A binder for this site on an IrrE N-terminal-like domain-containing protein faces a mixed surface. It must cover aromatic and aliphatic side chains on strands and loops without stranding the charged and polar groups beside them.

The target sequence is: MPMKLDQLCKEFGVELCLFDASDWHSSGFYNPITKVLGVDVNLSEQEQKQVALHELQHKNHFPYQYQLFRERCELDANRNMIHHLLKEELEIAEDHTQFNYLVFMEKYKLKTIADEAMIKEEYLNLVG

The starting design, a 63-residue minibinder that meets the target mainly through its first and third helices, is: MSKKKKELIAILQFLRESPPVSKEEVEEYYEKMKKDHNDGDSSDSSIFKLAKLILKKYIKINQ

Folding the sequences together gives this model.
């Protein structure tokens, strides 16, 4: 059963703060020391969940690591979000062989070649 | 964007990339933030709320 944003925050033990991110460079913020998770208030509930999944992976990216390896940390966070969403899609699907990655990409607004590659890789990891 | 809003964004960016190393540093940022912001219900206040929450938690963790 798909997890709601508030349940996700409870399970991770983080405090959610919805904020207006229009002048912030992204849609979210996570501080692993204080366990404060900031998510853009202007997003839909589904988009907020995707931001939360992305940001929560940064619990494994310490601040100086983020400074040195920002792009790698962002790719890892994106892969985690994709993995979680795929897992939920496959749990409700009756037939995994009917999975369509283009439909998945459109549904979750995933648009890059990197996103496509991650989806295909994570699909194989989950059904293989 | 106002000077005060730019300072709040810079504080939030600092907290993401280079968290304060001492209680004194945290208190400095907190007092600077309070002095520069006169509590409002604007979009600036929501970034202020996020930064304030984080700094208050740092104060508690460090003692």
């Amino acid at each position: 059963m798909p997890m709601k944003l508030d349940q996700l925050c409870k399970e991770f033990g983080v405090e959610l703060c919805l904020f207006d991110a229009s002048d912030w460079h992204s849609s979210g913020f996570y501080n692993p020391i204080t366990k404060v998770l900031g998510v853009d208030v202007n997003l839909s509930e589904q988009e907020q969940k995707q931001v939360a999944l992305h940001e929560l992976q940064h619990k494994n990216h310490f601040p100086y690591q983020y400074q040195l390896f920002r792009e790698r940390c962002e790719l890892d966070a994106n892969r985690n979000m994709i993995h979680h969403l795929l897992k939920e899609e496959l749990e409700i699907a009756e037939d995994h062989t009917q999975f369509n990655y283009l439909v998945f990409m459109e549904k979750y607004k995933l648009k890059t070649i990197a996103d496509e590659a991650m989806i295909k890789e994570e699909y194989l990891n989950l059904v293989g | 964007m106002s000077k005060k809003k730019k300072e709040l964004i810079a504080i939030l960016q600092f907290l993401r990339e280079s968290p304060p190393v001492s209680k004194e540093e945290v208190e400095e940022y907190y007092e600077k933030m309070k002095k520069d912001h006169n509590d409002g219900d604007s979009s600036d206040s929501s970034i202020f709320k996020l930064a304030k929450l984080i700094l208050k938690k740092y104060i508690k963790i460090n003692q």

Every structure and effect below is predicted by a structural model and remains unverified by experiment. Each variant is made from the best design so far, the working design, and compared with it. Mutated positions always belong to the binder.

Problem: A variant carries K to R at position 5, L to V at 12 and R to Y at 16. In the first helix, K5 pairs with target D23, L12 lies against target W24 and F29, and R16 touches target F29 and Y66 and pairs with E55 and E74. Is predicted binding stronger or weaker?

Solution: Much weaker, with no reliable pose. Losing the charge at 16 may contribute, but the mutations cannot be separated.

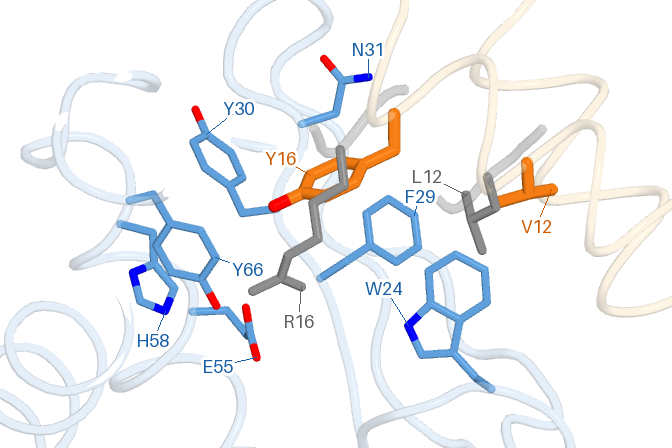
R to Y at 16 and L to V at 12 near target W24, F29 and E55, with old side chains gray, new ones orange and target residues blue. Each close-up shows one of several predicted models, with close polar atoms joined by dashes; the text goes by what most predictions agree on, which may be fewer bonds.

Problem: Third-helix K57 forms a salt bridge with target E15 and rests on T34 and V36. Is modelled binding preserved, improved or reduced by K to F at position 57?

Solution: Greatly reduced, and the pose becomes uncertain. Phenylalanine offers hydrophobic surface but no charge, so the salt bridge probably matters.

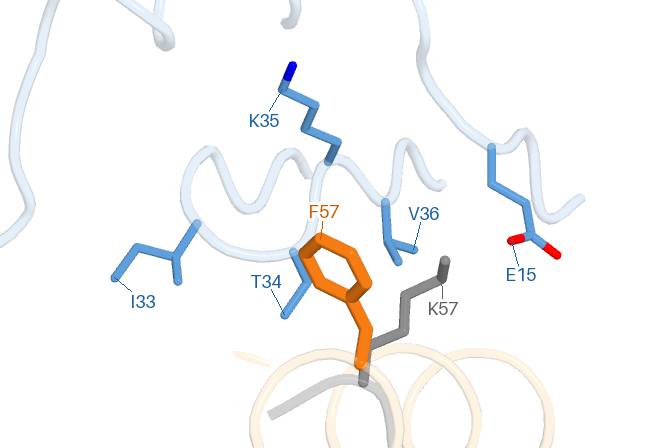
K to F at 57, overlaid on the earlier pose, near target E15, T34 and V36.

Problem: Take Q to E at position 13, L to F at 15 and I to N at 61. Q13 touches target W24 and H25, L15 has a backbone hydrogen bond with target N31, and I61 covers target I33 and T34. Should the variant bind more or less avidly?

Solution: Less avidly, the model suggests, with no dependable pose. Asparagine may cover target I33 poorly, though any of these mutations could be responsible.

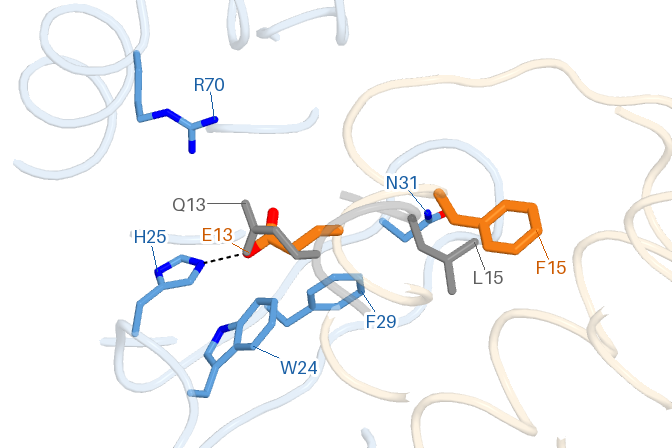
Q to E at 13 and L to F at 15 near target W24, H25, F29 and N31.

Problem: Now combine L to I at position 12, R to Y at 16 and K to L at 23. L12 and R16 both lie against target F29, while second-helix K23 has no steady contact. Is the predicted effect on affinity enhancing, neutral or detrimental?

Solution: Strongly detrimental, with no clear placement. Tyrosine at 16 is again suspect, but so is a β-branched side chain at 12.

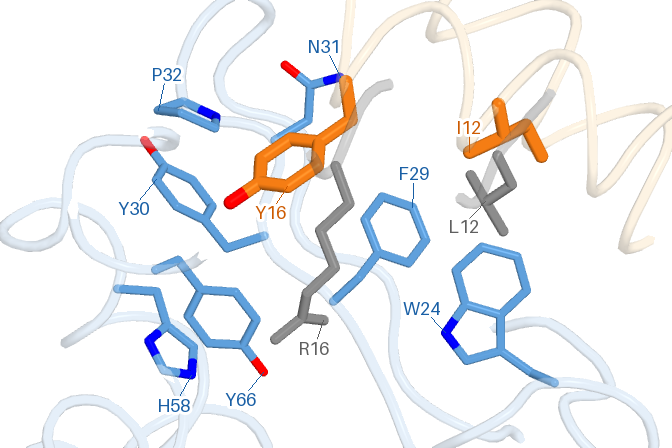
R to Y at 16 and L to I at 12 near target W24, F29 and Y66.

Problem: Binder Q13 rests on target W24 and hydrogen-bonds to H25. With Q to R at position 13, is binding predicted to be tighter?

Solution: No, about as tight, so the working design stays. R13 keeps the W24 contact without the hydrogen bond, which suggests a tolerant position. Elsewhere, binder K49 reaches target C17, and binder R16 lets go of target E55.

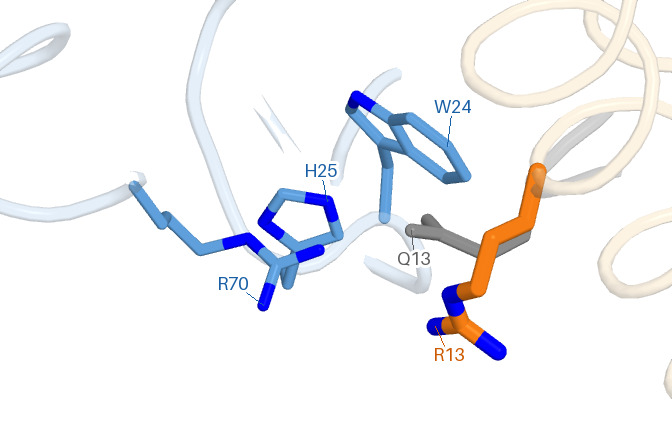
Q to R at 13 beside target W24 and H25.

Problem: Consider I to T at position 9, L to I at 53 and I to L at 54. I9 touches target D23 and W24, L53 target E15 and V36, and I54 target F29 and V36. Does computed affinity improve?

Solution: No, it drops, and no pose is trustworthy. The smaller residue at 9 or the altered branching at 53 and 54 could spoil the fit.

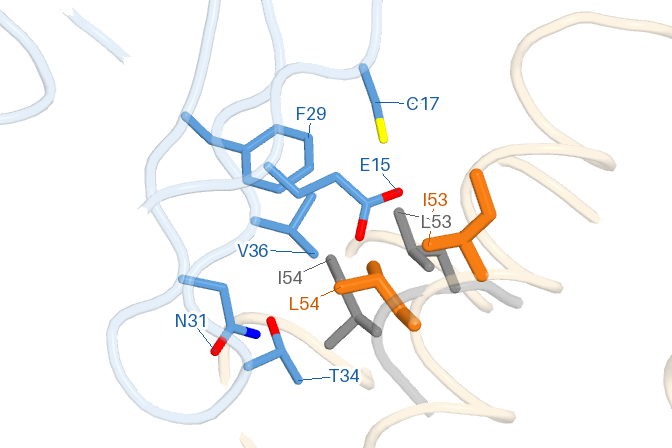
I to L at 54 and L to I at 53 near target E15, F29 and V36.

Problem: Binder E17 forms a salt bridge with target R70. Which word suits predicted binding after E to L at position 17, stronger or weaker?

Solution: Weaker. L17 only grazes target P63, while binder L12 and R16 lose their packing against target F29 and Y66, respectively. The cost may reflect both the missing charge and this wider loosening.

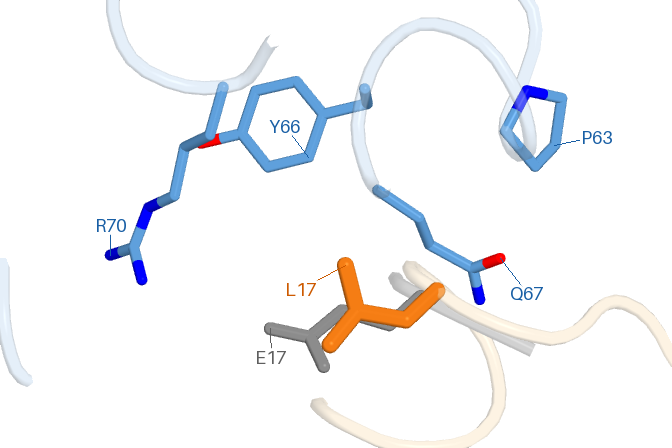
E to L at 17 near target P63, Q67 and R70.

Problem: A variant has L to V at position 12, P to G at 19 and K to R at 57. L12 covers target W24 and F29, loop residue P19 touches target I33 and P63, and K57 pairs with target E15. Is modelled binding preserved, improved or reduced?

Solution: Sharply reduced, with no settled pose. Keeping the charge at 57 does not suffice here. A shorter side chain at 12 or a floppier loop could also be responsible.

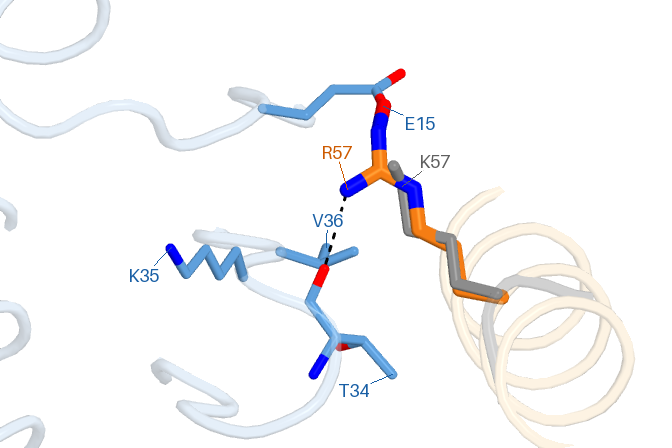
K to R at 57 near target E15, T34 and V36.

Problem: Try L to F at position 12, E to V at 17 and L to M at 50. L12 meets target W24 and F29, E17 pairs with target R70, and L50 sits on target C17, F19 and F29. Is binding expected to be more or less avid?

Solution: Far less avid, it seems, and the placement is unreliable. The mutations reshape the hydrophobic center and remove a charge, so no single cause stands out.

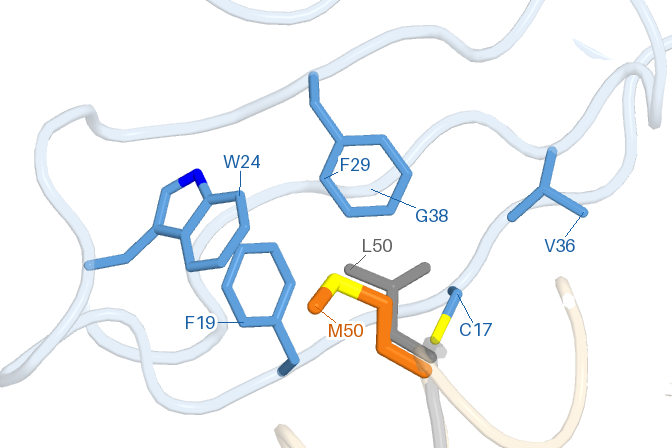
L to M at 50 near target C17, F19 and F29.

Problem: Binder L12 nestles against target W24 and F29. Is L to M at position 12 enhancing, neutral or detrimental for predicted affinity?

Solution: Neutral, and it is not kept. M12 touches the same rings, probably because methionine is flexible and similar in size. Binder I47 and K49 gain contacts, while R16 and P19 lose some.

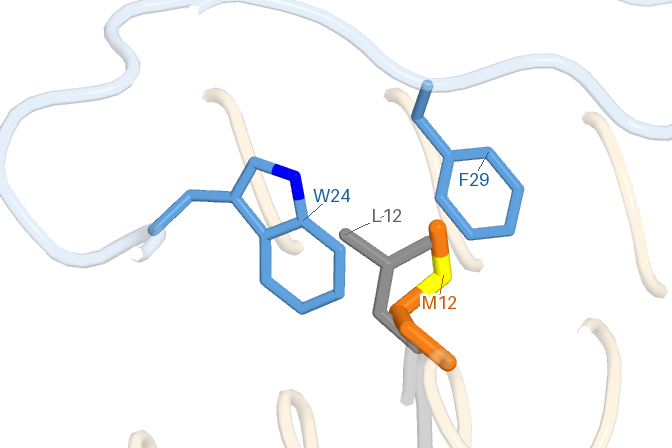
L to M at 12 beside target W24 and F29.

Problem: Combine Q to E at position 13, S to T at 46 and Y to L at 58. Q13 touches target W24 and H25, S46 meets target F19 and the D20 backbone, and Y58 hydrogen-bonds to target N31 and covers I33 and T34. Does the modelled variant bind more tightly?

Solution: No, about equally, and it is set aside. E13 and T46 retain the old contacts, and L58 keeps the packing without the hydrogen bond. The salt bridges from binder R16 to target E55 and binder E17 to target R70 disappear, so they seem dispensable here.

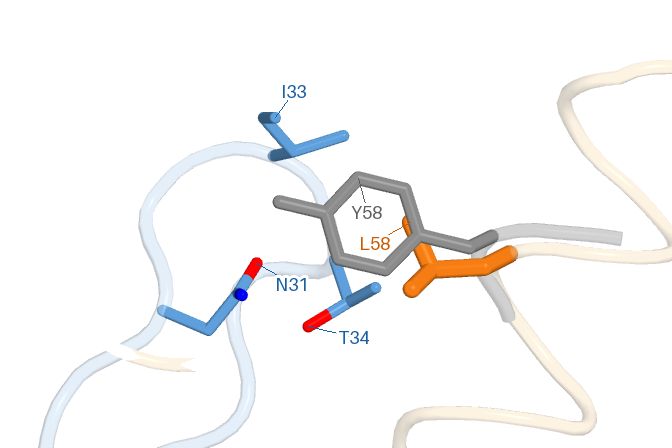
Y to L at 58 near target N31, I33 and T34.

Problem: Third-helix I54 lies on target F29 and V36. Does I to T at position 54 improve predicted affinity?

Solution: Yes, it improves, and this becomes the working design. T54 rests against target N31 and T34 instead, and binder L15 now reaches target F29. A smaller, partly polar side chain may suit this border between hydrophobic and polar surface.

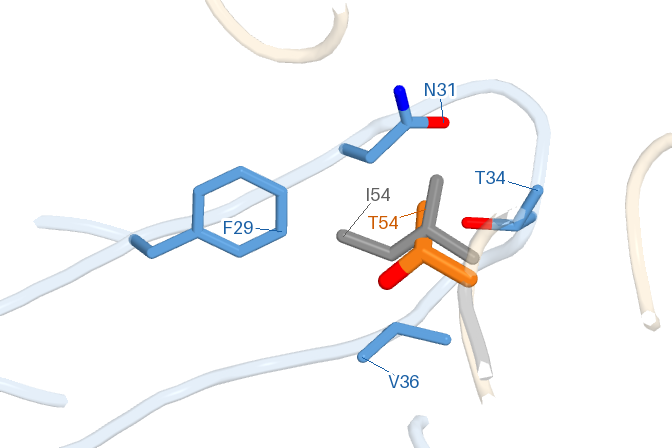
I to T at 54 among target F29, N31, T34 and V36.

Problem: Make K to R at position 5, I to Y at 9 and Q to D at 13. These first-helix residues line a target loop, with K5 on its D23, I9 on D23 and W24, and Q13 on W24 and H25. Is predicted binding stronger or weaker?

Solution: Stronger, and all three carry forward. R5 pairs with target D20 as well as D23. Y9 keeps the packing and hydrogen-bonds to the target D20 backbone, while D13 still engages target W24 and H25. Binder L12 gains target F19 and binder S43 gains target D20, though binder R16 leaves target Y66. A fuller grip on the acidic loop plausibly explains the joint gain.

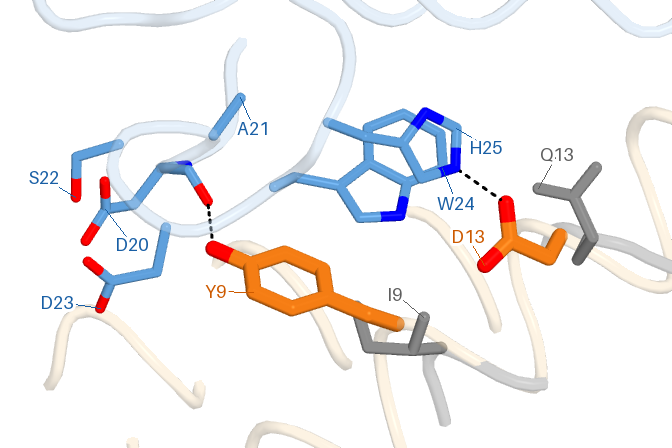
I to Y at 9 and Q to D at 13 along target D20, D23, W24 and H25.

Problem: In this working design, T54 touches target F29, N31 and T34. Is modelled binding preserved, improved or reduced by T to V at position 54?

Solution: Preserved, and threonine stays. V54 trades target T34 for V36, and binder S43 loses its packing on target D20. Valine has threonine's shape without its hydroxyl, so size may matter more than polarity here.

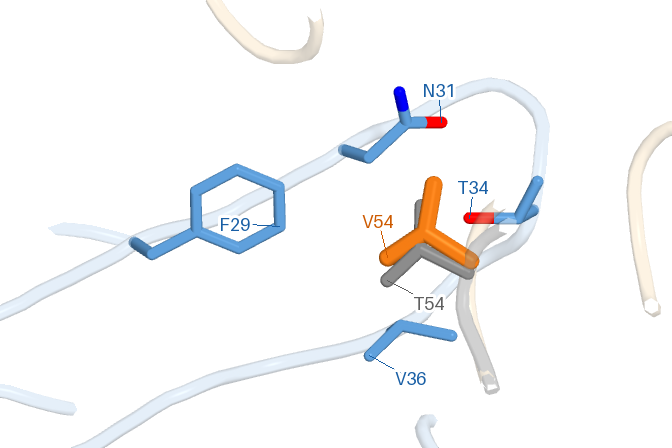
T to V at 54 among target F29, N31, T34 and V36.

Problem: Take R to K at position 16, K to L at 23 and S to T at 46. R16 now hydrogen-bonds to target S26 and the G28 backbone, touches F29 and pairs with E55. Binder K23 has no steady partner, and S46 meets target F19 and the D20 backbone. Is binding predicted to be more or less avid?

Solution: More avid, it seems, and this becomes the working design. All three positions keep their contact patterns, and binder D13 loses its packing on target H25, so the contacts do not explain the gain.

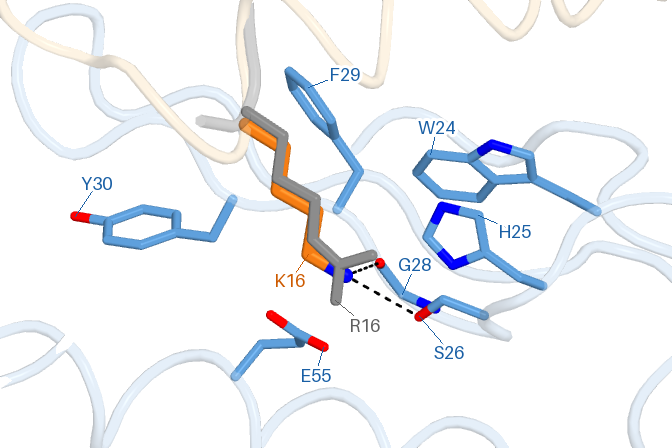
R to K at 16 near target S26, G28, F29 and E55.

Problem: Consider E to K at position 7 in the first helix, D to K at 39 in a loop and F to Y at 48 in the third helix. None steadily touches the target. Is the computed effect on affinity enhancing, neutral or detrimental?

Solution: Neutral, and they are not kept. The new residues also stay clear of the target, which likely explains the tolerance, although binder E17 and S43 lose polar links to target R70 and D20, respectively.

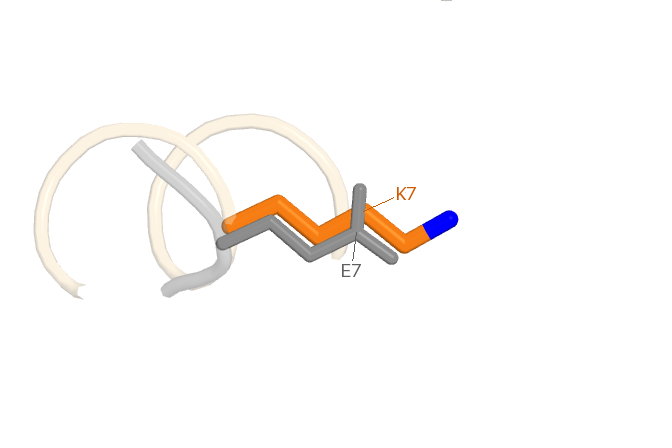
E to K at 7, with no target residue close enough to draw.

Problem: A variant has K to Y at position 16, L to R at 50 and T to S at 54. All three old residues touch target F29. K16 also pairs with target E55, L50 covers target C17, F19 and G38, and T54 meets target N31 and T34. Is predicted binding tighter?

Solution: No, far looser, with no credible pose. Removing a charge from a polar site while putting one on a hydrophobic patch is a plausible cause, though no mutation is isolated.

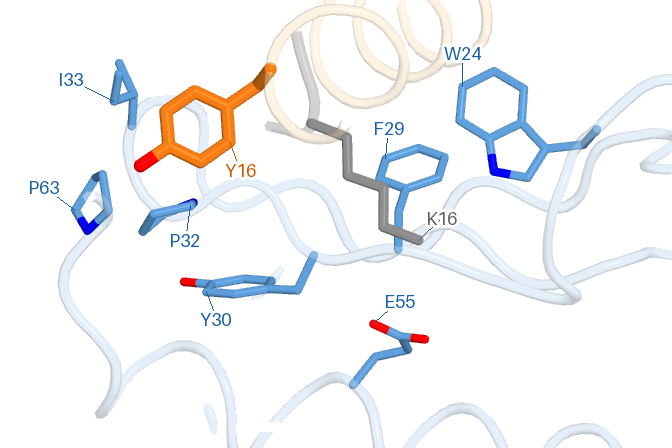
K to Y at 16 near target W24, F29 and E55.

Problem: Binder K57 pairs with target E15 and leans on T34. Does K to S at position 57 improve expected affinity?

Solution: No, it drops steeply, and the pose is uncertain. Small serine fares as poorly as bulky phenylalanine, suggesting that lysine's reach and charge are what count.

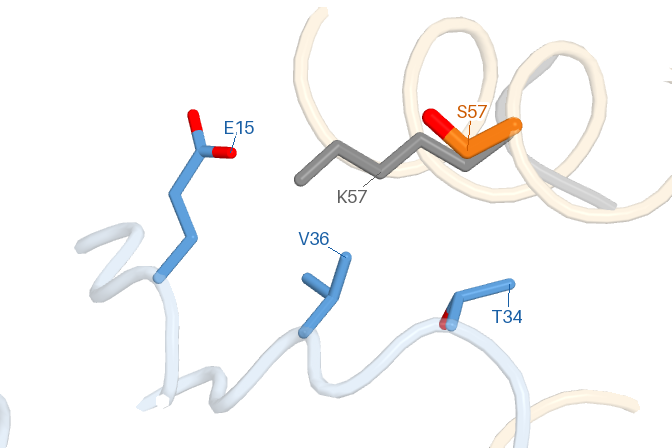
K to S at 57, overlaid on the earlier pose, near target E15, T34 and V36.

Problem: T54 still touches target F29, N31 and T34. With K16, L23 and T46 now in the binder, is predicted binding stronger or weaker after T to V at position 54?

Solution: Weaker, so threonine stays. V54 touches target F29 and V36 but neither N31 nor T34, and binder K16 loses its hydrogen bond to target S26. The same mutation was neutral earlier, so threonine's advantage appears to depend on the rest of the binder.

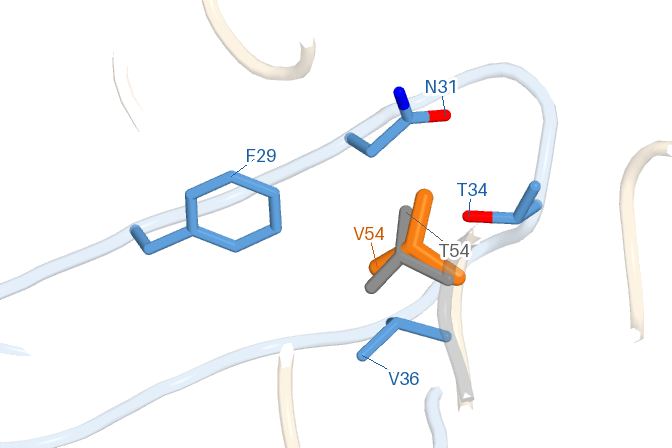
T to V at 54 near target F29, N31, T34 and V36.

The best design carries R5, Y9, D13, K16, L23, T46 and T54. It has a confidently modelled interface and is predicted to bind far better than the start.

Its sequence is: MSKKRKELYAILDFLKESPPVSLEEVEEYYEKMKKDHNDGDSSDSTIFKLAKLTLKKYIKINQ

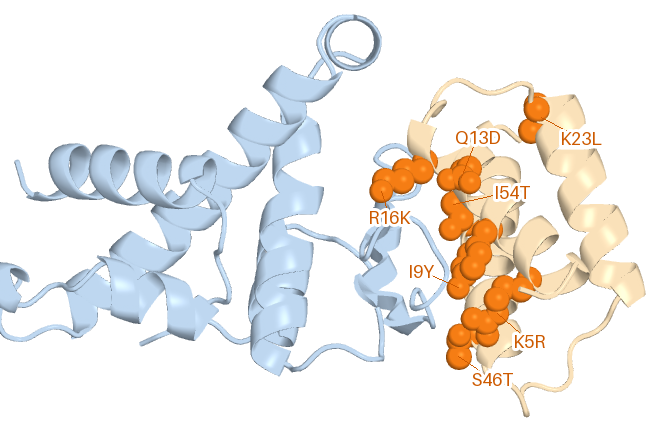
The final complex, with the target pale blue, the binder pale orange and side chains that differ from the start as orange spheres.

The predictions favor a hydrophobic center with well-matched polar edges. Binder L12, L15 and L50 cover the target's aromatic patch of F19, W24 and F29, with methionine tolerated at 12. Binder L53 covers target V36, and binder Y58 and I61 cover target I33 and T34. Between them, position 54 does best with small, partly polar threonine.

At the edges, the clearest preference is for lysine at 57, facing target E15. The model also favors a positive side chain at 16 near target E55, glutamate over leucine at 17 near target R70, and R5, Y9 and D13 as a set along the target's acidic loop, whose D20 backbone also bonds to binder T46. It argues against uncharged replacements at 57. Tyrosine at 16, arginine at 50 and valine, isoleucine or phenylalanine at 12 also look best avoided, though each appears only alongside other mutations.